A tyrosine stands out among the acidic side chains that cover the strands of this binding site, on a PepSY domain-containing protein from Bacillales. The binder is a 125-residue nanobody, and numbering runs sequentially along each chain shown. All structures and all effects on binding come from computation rather than experiment.

Target sequence: MAFTPPEIGHAAVDQQLTAQKTISKEEAKEIAQKQVKGRVLYVDLDRDDGVLKYEVIILTDKDQVYEVEINANTGQVIKVEQEND

Starting nanobody: AVQLQASGGGFVQPGGSLRLSCAASGFTFSSYSMGWFRQAPGKEREFVSAIKKSNGNTYYADSVKGRFTISRDNSKNTVYLQMNSLRAEDTATYYCAATSFNAIPPDGDIIFKYWGQGTQVTVSS

The predicted pose of the binder on its target:
């Protein structure tokens, strides 16, 4: 499984494992921007509680900052969070 | 009310060590990522270190890697910064900060919602 190698989420793993149904960074940005309209400032790929996820930071034109978390294997949006004031 | 109380600063000689603490209240500490920033007079505030809420992964500015260690104790609602091999350029006010986000961008202060008052670290050469 793509979730078993140590250090899953570093760039070498992404290149090696594209055939293992991990969505691309570009797909994650597109999914995130459908949730929150703005400029992507940062994308992190990290494993948390066994789930490989993209964490996308978006800055809106009203200077609000959001984090969109996306399951890296399915593309499902896990969470959308504004920095809350 | 949310409070972040940083402490442990002081005067130290170059090559010395200090341990900073930041006690948090008013939010669920384990649900927040914690960070340390610093600001010297006349300079912009800069990122020092952060520790993620979810997996405990740690991040460091290049200028402090190998010398500083961030840690957290969720049972005490406290984040720490162990600072070793201190240099004159480490002189600054050190601020702890909290974000509910997981991602820690390199210019991360934009995501941090809660900020402490800071503690002064002075490394006299």
């Amino acid at each position: 499984m793509a979730f078993t190698p140590p250090e899953i989420g570093h760039a070498a793993v992404d290149q090696q494992l594209t055939a293992q149904k991990t969505i691309s960074k570009e797909e994650a940005k597109e999914i995130a921007q459908k949730q929150v309209k703005g400029r992507v400032l940062y994308v992190d790929l990290d494993r948390d509680d066994g789930v490989l996820k993209y964490e996308v930071i978006i800055l809106t034109d009203k200077d609000q900052v959001y984090e969109v978390e996306i399951n890296a294997n399915t593309g499902q949006v896990i969470k959308v969070e504004q920095e809350n004031d | 009310a949310v409070q972040l109380q940083a402490s442990g600063g002081g005067f130290v000689q170059p090559g010395g060590s200090l341990r900073l603490s930041c006690a948090a209240s008013g939010f669920t500490f384990s649900s927040y990522s914690m960070g340390w920033f610093r600001q010297a007079p006349g300079k912009e505030r800069e990122f020092v270190s952060a520790i993620k809420k979810s997996n405990g992964n740690t991040y460091y500015a290049d200028s402090v890697k190998g010398r500083f260690t961030i840690s957290r104790d969720n049972s005490k609602n406290t984040v720490y910064l162990q600072m070793n091999s201190l240099r004159a350029e480490d002189t600054a006010t050190y601020y702890c900060a909290a974000t509910s986000f997981n991602a820690i961008p390199p210019d991360g202060d934009i995501i941090f919602k809660y900020w402490g008052q800071g503690t002064q670290v002075t490394v006299s050469s």

At the start, the binder's CDR3 loop lies across target Tyr42, Ile57 and Val65, while CDR2 faces target Asp44, Asp46, Asp48 and Glu55. Each variant is built on, and compared with, the best design so far, called the template.

S100V, in CDR3, is predicted to make the binder stick to the target more tightly. Binder Ser100 donates a hydrogen bond to target Glu81, whereas valine rests against the same residue. The gain may come from covering the nonpolar stem of the glutamate, or from a branched side chain steadying the loop. This variant becomes the template.

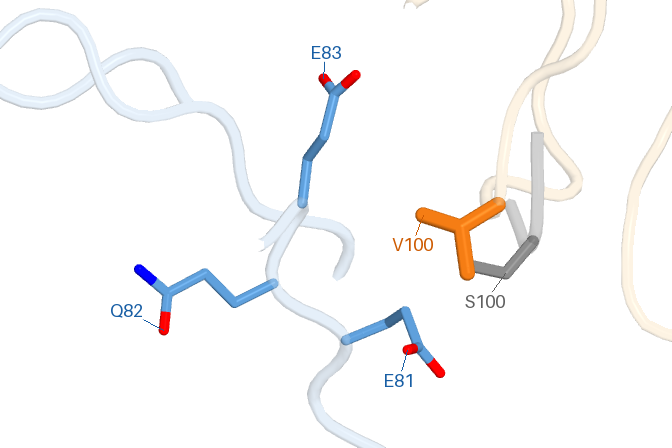
S100V is shown beside target Glu81, Gln82 and Glu83, with the old side chain gray, the new one orange and target residues blue. The close-ups each come from a single predicted structure, whose polar contacts are dashed; some don't hold up in repeat predictions, and the text doesn't count them.

The V100P+I104V variant binds less strongly than the template in the model. Proline trades the contact with target Glu81 for one with Glu83, and binder position 104 only grazes target Tyr42 with either side chain. Proline removes a backbone NH and may constrain CDR3 unfavorably, although the effects of the two replacements cannot be separated here.

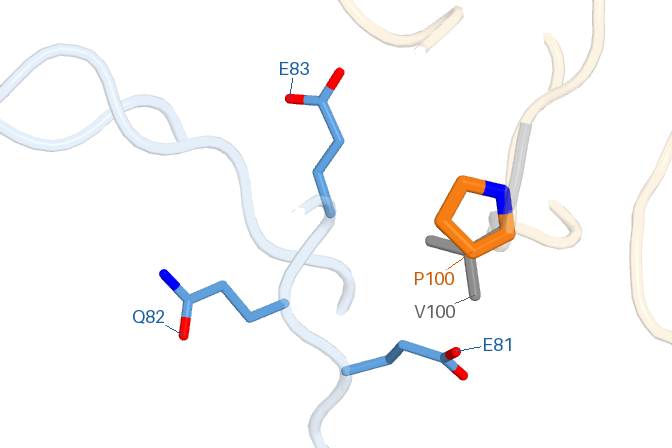
V100P is shown with target Glu81, Gln82 and Glu83.

I110L moves predicted binding essentially nowhere. Binder Ile110, in CDR3, only brushes target Leu41, and leucine makes no lasting contact. Exchanging similar hydrophobic side chains at the edge of the interface seems to matter little, and the template keeps isoleucine.

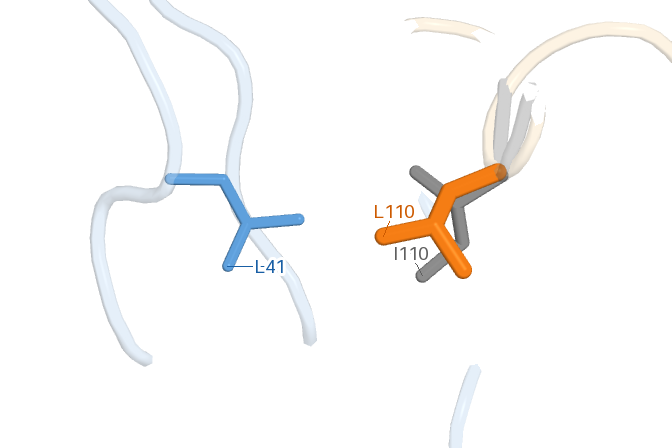
I110L is shown with target Leu41.

Introduced into the template, A103N produces a large loss in computed binding. Binder Ala103 sits against target Tyr42 and Ile57 while its backbone hydrogen-bonds to Glu67. Asparagine keeps the Ile57 and Glu67 contacts and bonds to the backbone of target Glu55, but leaves Tyr42. This partly hydrophobic spot probably suits a methyl group better than a larger, polar amide, despite the added hydrogen bond.

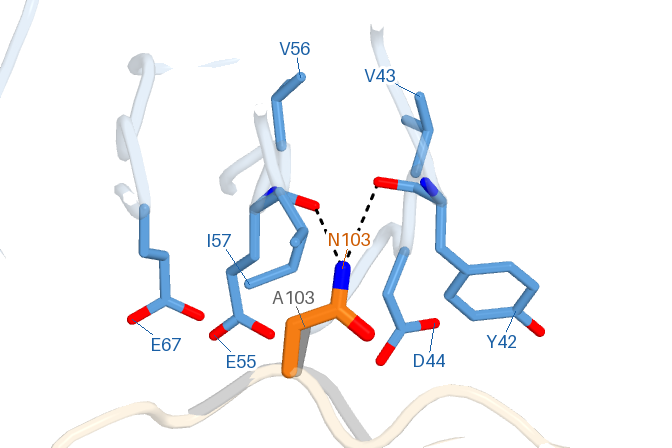
A103N is shown among target Tyr42, Val43, Asp44, Glu55, Val56, Ile57 and Glu67.

The predicted affinity of the I104V+P105G variant, set against the template, comes out behind. Binder position 104 remains marginal, but glycine gives up the contact of Pro105 with target Tyr42, and the binder's neighboring Pro106 also leaves that residue. Proline rings pack well on aromatic rings and stiffen a loop, so losing one is a plausible cause, though it is not isolated.

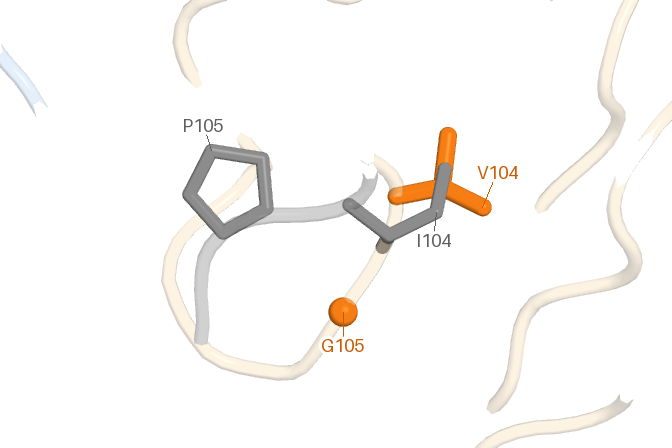
I104V+P105G is shown with the old binder laid onto the new pose and no target residue close enough to draw.

Put simply, F112Y leaves the binder sticking to the target about as before in the model. Binder Phe112, in CDR3, hardly reaches target Glu83, and tyrosine has no stable contact with the target. The added hydroxyl apparently finds no partner there, and the replacement is not carried forward.

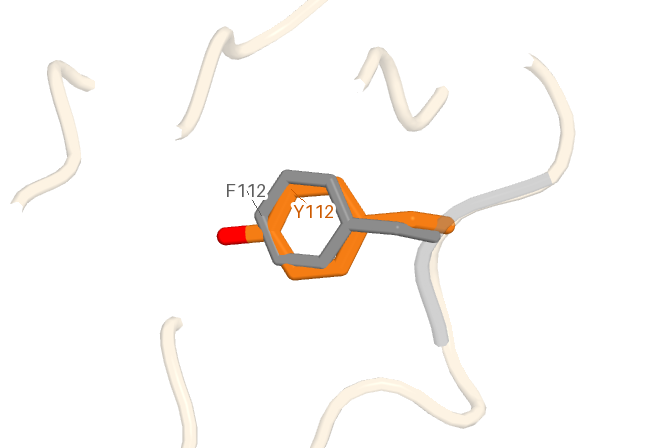
F112Y is shown with no target residue near enough to draw.

The F101H variant is predicted to bind less strongly than the template. Binder Phe101 spans a broad patch formed by target Ile57, Val65, Tyr66, Glu67, Glu81, Gln82 and Glu83. Histidine holds part of this patch but loses the stretch from Glu81 to Glu83. Its smaller, more polar ring appears to cover the surface less well, and phenylalanine stays.

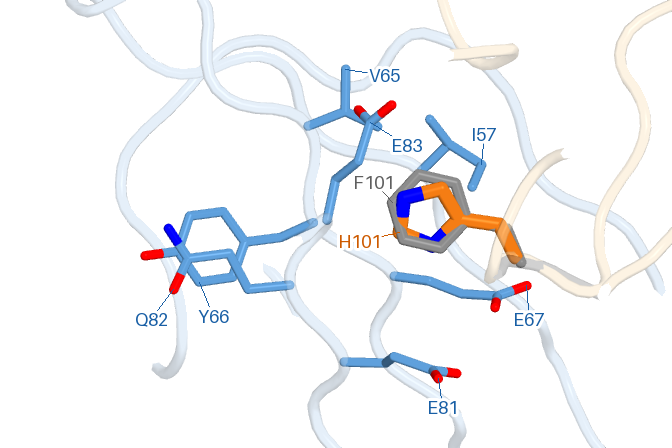
F101H is shown with target Ile57, Val65, Tyr66, Glu67, Glu81, Gln82 and Glu83.

N102R+I111L pushes predicted binding upward. Binder Asn102 touches target Glu55 and hydrogen-bonds to Glu69. Arginine gives up the Glu69 bond but forms salt bridges with target Asp46, Asp48 and Glu55, keeping the backbone bond to Glu67. A long, positive side chain suits this acidic cluster, even with the target's Lys53 nearby. Further along CDR3, Leu111 settles on target Ile57, which isoleucine only skimmed. Either replacement may contribute, and both enter the template.

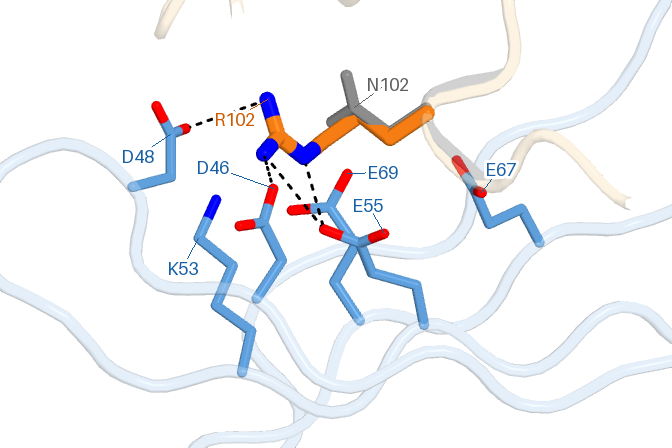
N102R is shown with target Asp46, Asp48, Lys53, Glu55, Glu67 and Glu69.

In this template, V100S+P105G produces a large loss in modelled binding. Serine makes only glancing contact where valine lay against target Glu81, and binder Phe101 also loses touch with that glutamate. Glycine replaces the proline's packing on target Tyr42 with a backbone hydrogen bond. New backbone bonds from CDR3 to target Asp44 and Glu55 do not rescue the variant, which suggests that close packing and loop rigidity are worth more here.

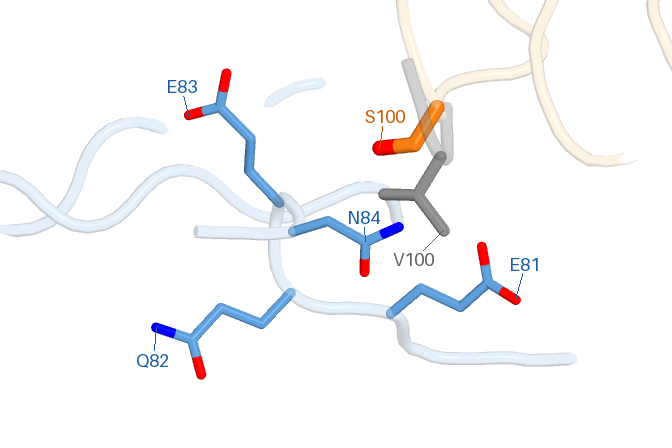
V100S is shown with target Glu81, Gln82, Glu83 and Asn84.

The computed affinity of the K113I variant falls far behind that of the template. By this stage binder Lys113, late in CDR3, lies against target Glu83, hydrogen-bonds to the backbone of Asn84 and forms a salt bridge with Asp85. Isoleucine retains only a faint contact with Glu83. With neither a charge nor a side-chain donor, it is probably a poor match for this acidic loop.

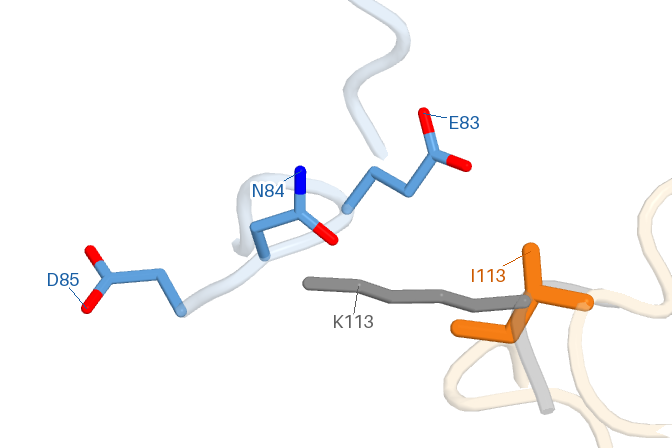
K113I is shown with target Glu83, Asn84 and Asp85.

S54R, in CDR2, is expected to make the binder hold the target more tightly. Binder Ser54 hydrogen-bonds to target Asp48, whereas arginine forms salt bridges with both Asp48 and Glu69. It also approaches the target's Lys53 and Lys79, but attraction to the carboxylates appears to outweigh that repulsion. The variant becomes the template.

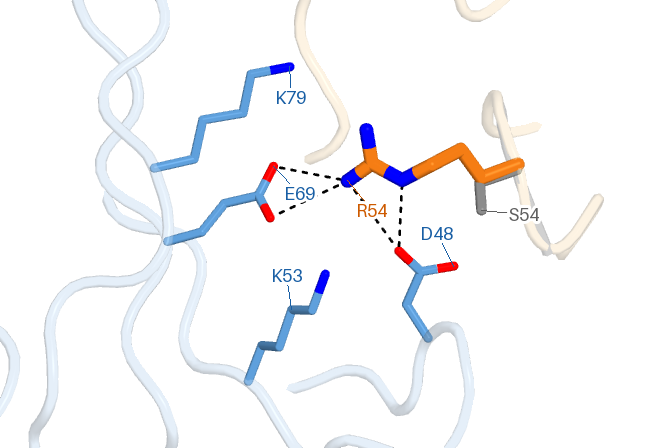
S54R is shown with target Asp48, Lys53, Glu69 and Lys79.

The K52H+N57H variant binds far less strongly than the template in the prediction. In CDR2, Lys52 forms salt bridges with target Asp44, Asp46 and Glu55, while histidine offers only a hydrogen bond to Asp46. Binder position 57 bonds to Asp46 both before and after. Histidine is shorter than lysine and mostly neutral, so the lost charge pairing is the likelier cause, although neither replacement is tested alone.

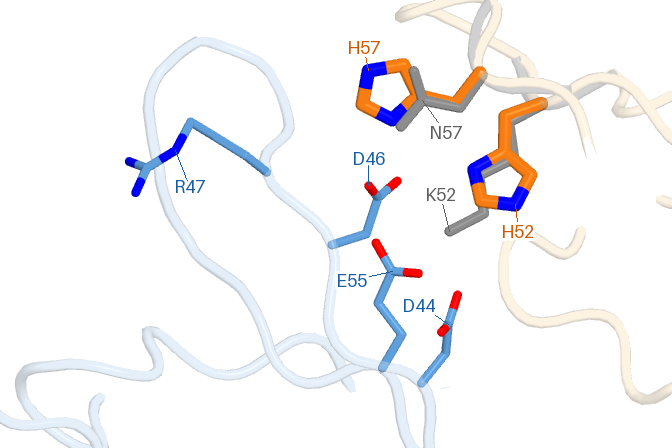
K52H+N57H is shown with target Asp44, Asp46, Arg47 and Glu55.

F101N drives predicted binding sharply downward. Binder Phe101 covers the patch around target Ile57 and Val65, but the asparagine variant cannot be placed reliably on the target, so its contacts are unknown. Taken with the milder loss for histidine, the result suggests that this position needs a large, nonpolar surface.

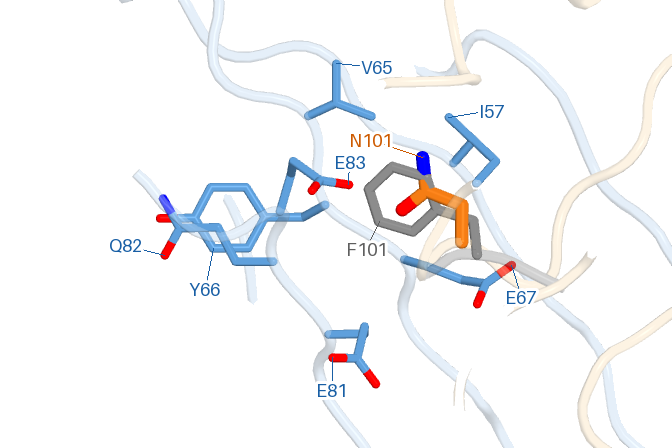
F101N is laid onto the earlier design's pose, beside target Ile57, Val65, Tyr66, Glu67, Glu81, Gln82 and Glu83.

Introduced into the template, R102N produces a large loss in predicted binding. Asparagine still touches and hydrogen-bonds to target Glu55, and the backbone bond to Glu67 survives, but the salt bridges with Asp46, Asp48 and Glu55 are gone. Because binder Leu111 remains in place, this reversal shows that the arginine contributes in its own right, most likely through charge and reach.

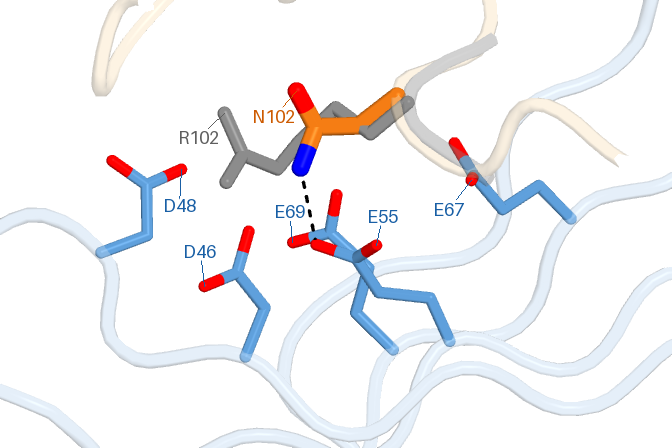
R102N is shown with target Asp46, Asp48, Glu55, Glu67 and Glu69.

Set against the template, the modelled affinity of R102S+I104V comes out behind. Serine keeps the contact with target Glu55 and the backbone bond to Glu67, and adds a hydrogen bond to Glu69, which seems insufficient to replace the arginine's salt bridges. Binder Val104, like isoleucine, scarcely meets target Tyr42.

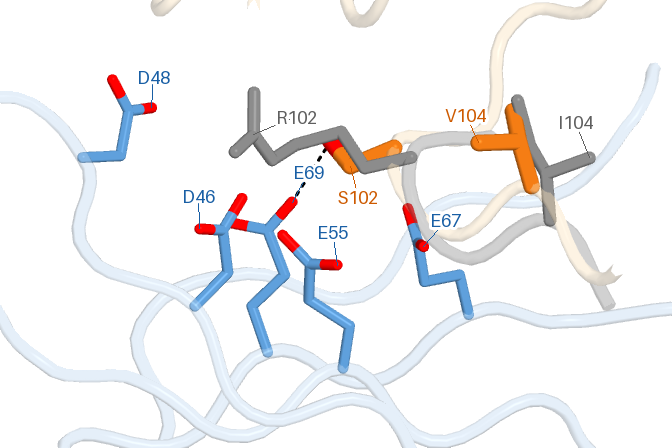
R102S+I104V is shown with target Asp46, Asp48, Glu55, Glu67 and Glu69.

F101L+R102F is predicted to make the binder stick much less tightly. Leucine reaches only target Ile57, Glu67 and Glu83 within the patch that binder Phe101 covered. Phenylalanine at position 102 lies against target Asp46, Asp48 and Glu55 without balancing their charge, and binder Lys52 loses its salt bridge to Glu55. Reduced coverage and a nonpolar ring over carboxylates may both be costly, in unknown proportions.

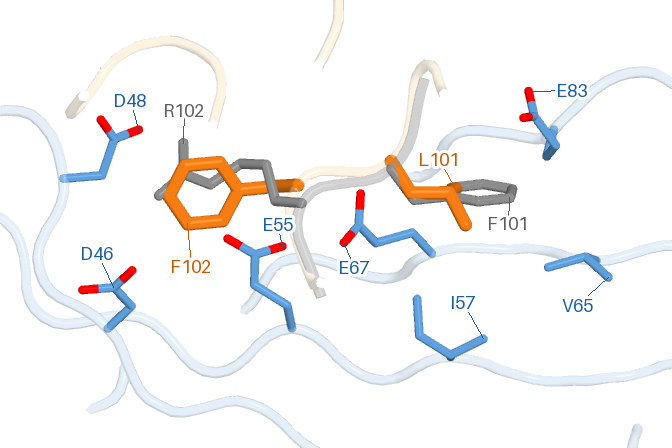
F101L+R102F is shown with target Asp46, Asp48, Glu55, Ile57, Val65, Glu67 and Glu83.

The R54K+V100L variant is computed to bind far less strongly than the template. Binder Lys54 keeps the positive charge but merely touches target Asp48, without the arginine's salt bridges to Asp48 and Glu69. Binder Leu100 contacts target Glu81 but not Glu83, both of which valine reaches in this template. Arginine's broad guanidinium group may span carboxylates better than an amine, and valine may fit better than leucine, but the pair does not separate these explanations.

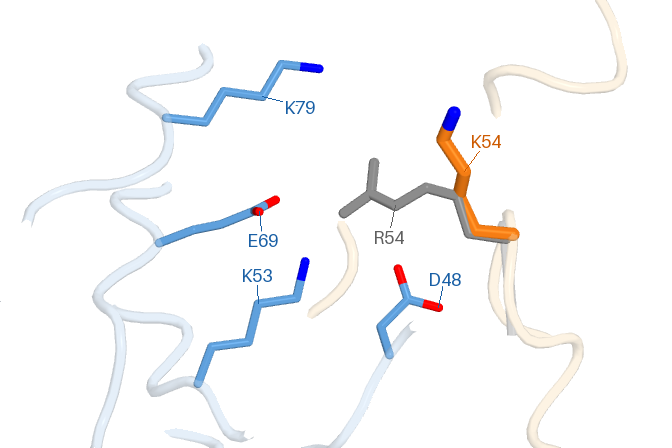
R54K is shown with target Asp48, Lys53, Glu69 and Lys79.

R102S on its own pushes predicted binding downward. Serine preserves the contact with target Glu55 and the backbone bond to Glu67 but forms no salt bridges, again pointing to a preference for positive charge at binder position 102. The contacts do not explain why serine costs less than asparagine. The template keeps arginine.

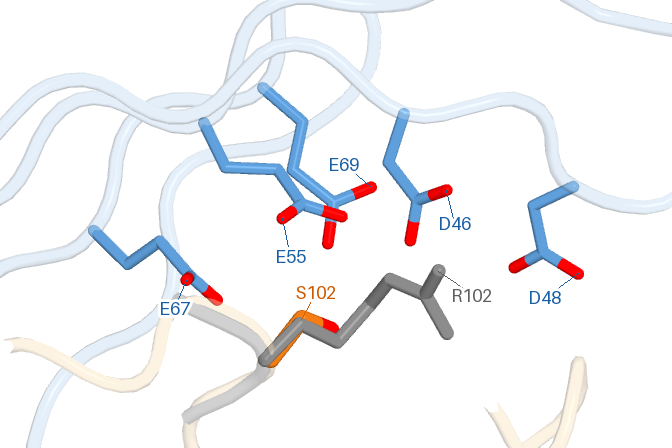
R102S is shown with target Asp46, Asp48, Glu55, Glu67 and Glu69.

The best design overall is S54R+S100V+N102R+I111L. It is predicted to bind far better than the starting nanobody, and its interface is modelled with confidence.

Final nanobody: AVQLQASGGGFVQPGGSLRLSCAASGFTFSSYSMGWFRQAPGKEREFVSAIKKRNGNTYYADSVKGRFTISRDNSKNTVYLQMNSLRAEDTATYYCAATVFRAIPPDGDILFKYWGQGTQVTVSS

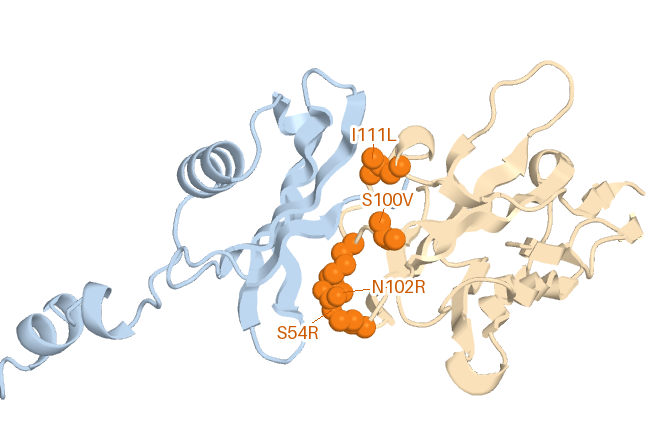
The whole final complex is shown with the target pale blue, the binder pale orange and the side chains that differ from the start as orange spheres.

The predictions favor a binder that meets this target's carboxylates with long, positive side chains. Binder Arg102 pairs with target Asp46, Asp48 and Glu55, binder Arg54 with target Asp48 and Glu69, and binder Lys113 engages the acidic loop beginning at target Glu83. Single replacements support all of these. Binder Lys52, which pairs with target Asp44, Asp46 and Glu55, also appears important, on the evidence of a double replacement.

Alongside these charges, the predictions favor closely fitted nonpolar residues in CDR3: valine at 100 against target Glu81, phenylalanine at 101 across the patch around target Ile57 and Val65, and a small alanine at 103. Binder Pro105 on target Tyr42 and binder Leu111 on target Ile57 fit this pattern, though neither is tested alone. The changes to avoid are removing the positive charges, making position 101 smaller or more polar, placing a larger polar group at 103 and, probably, putting glycine at 105. Conservative replacements at the peripheral binder positions 110 and 112 leave predicted binding about the same, whereas the equally modest-looking R54K+V100L, within the interface, is strongly disfavored.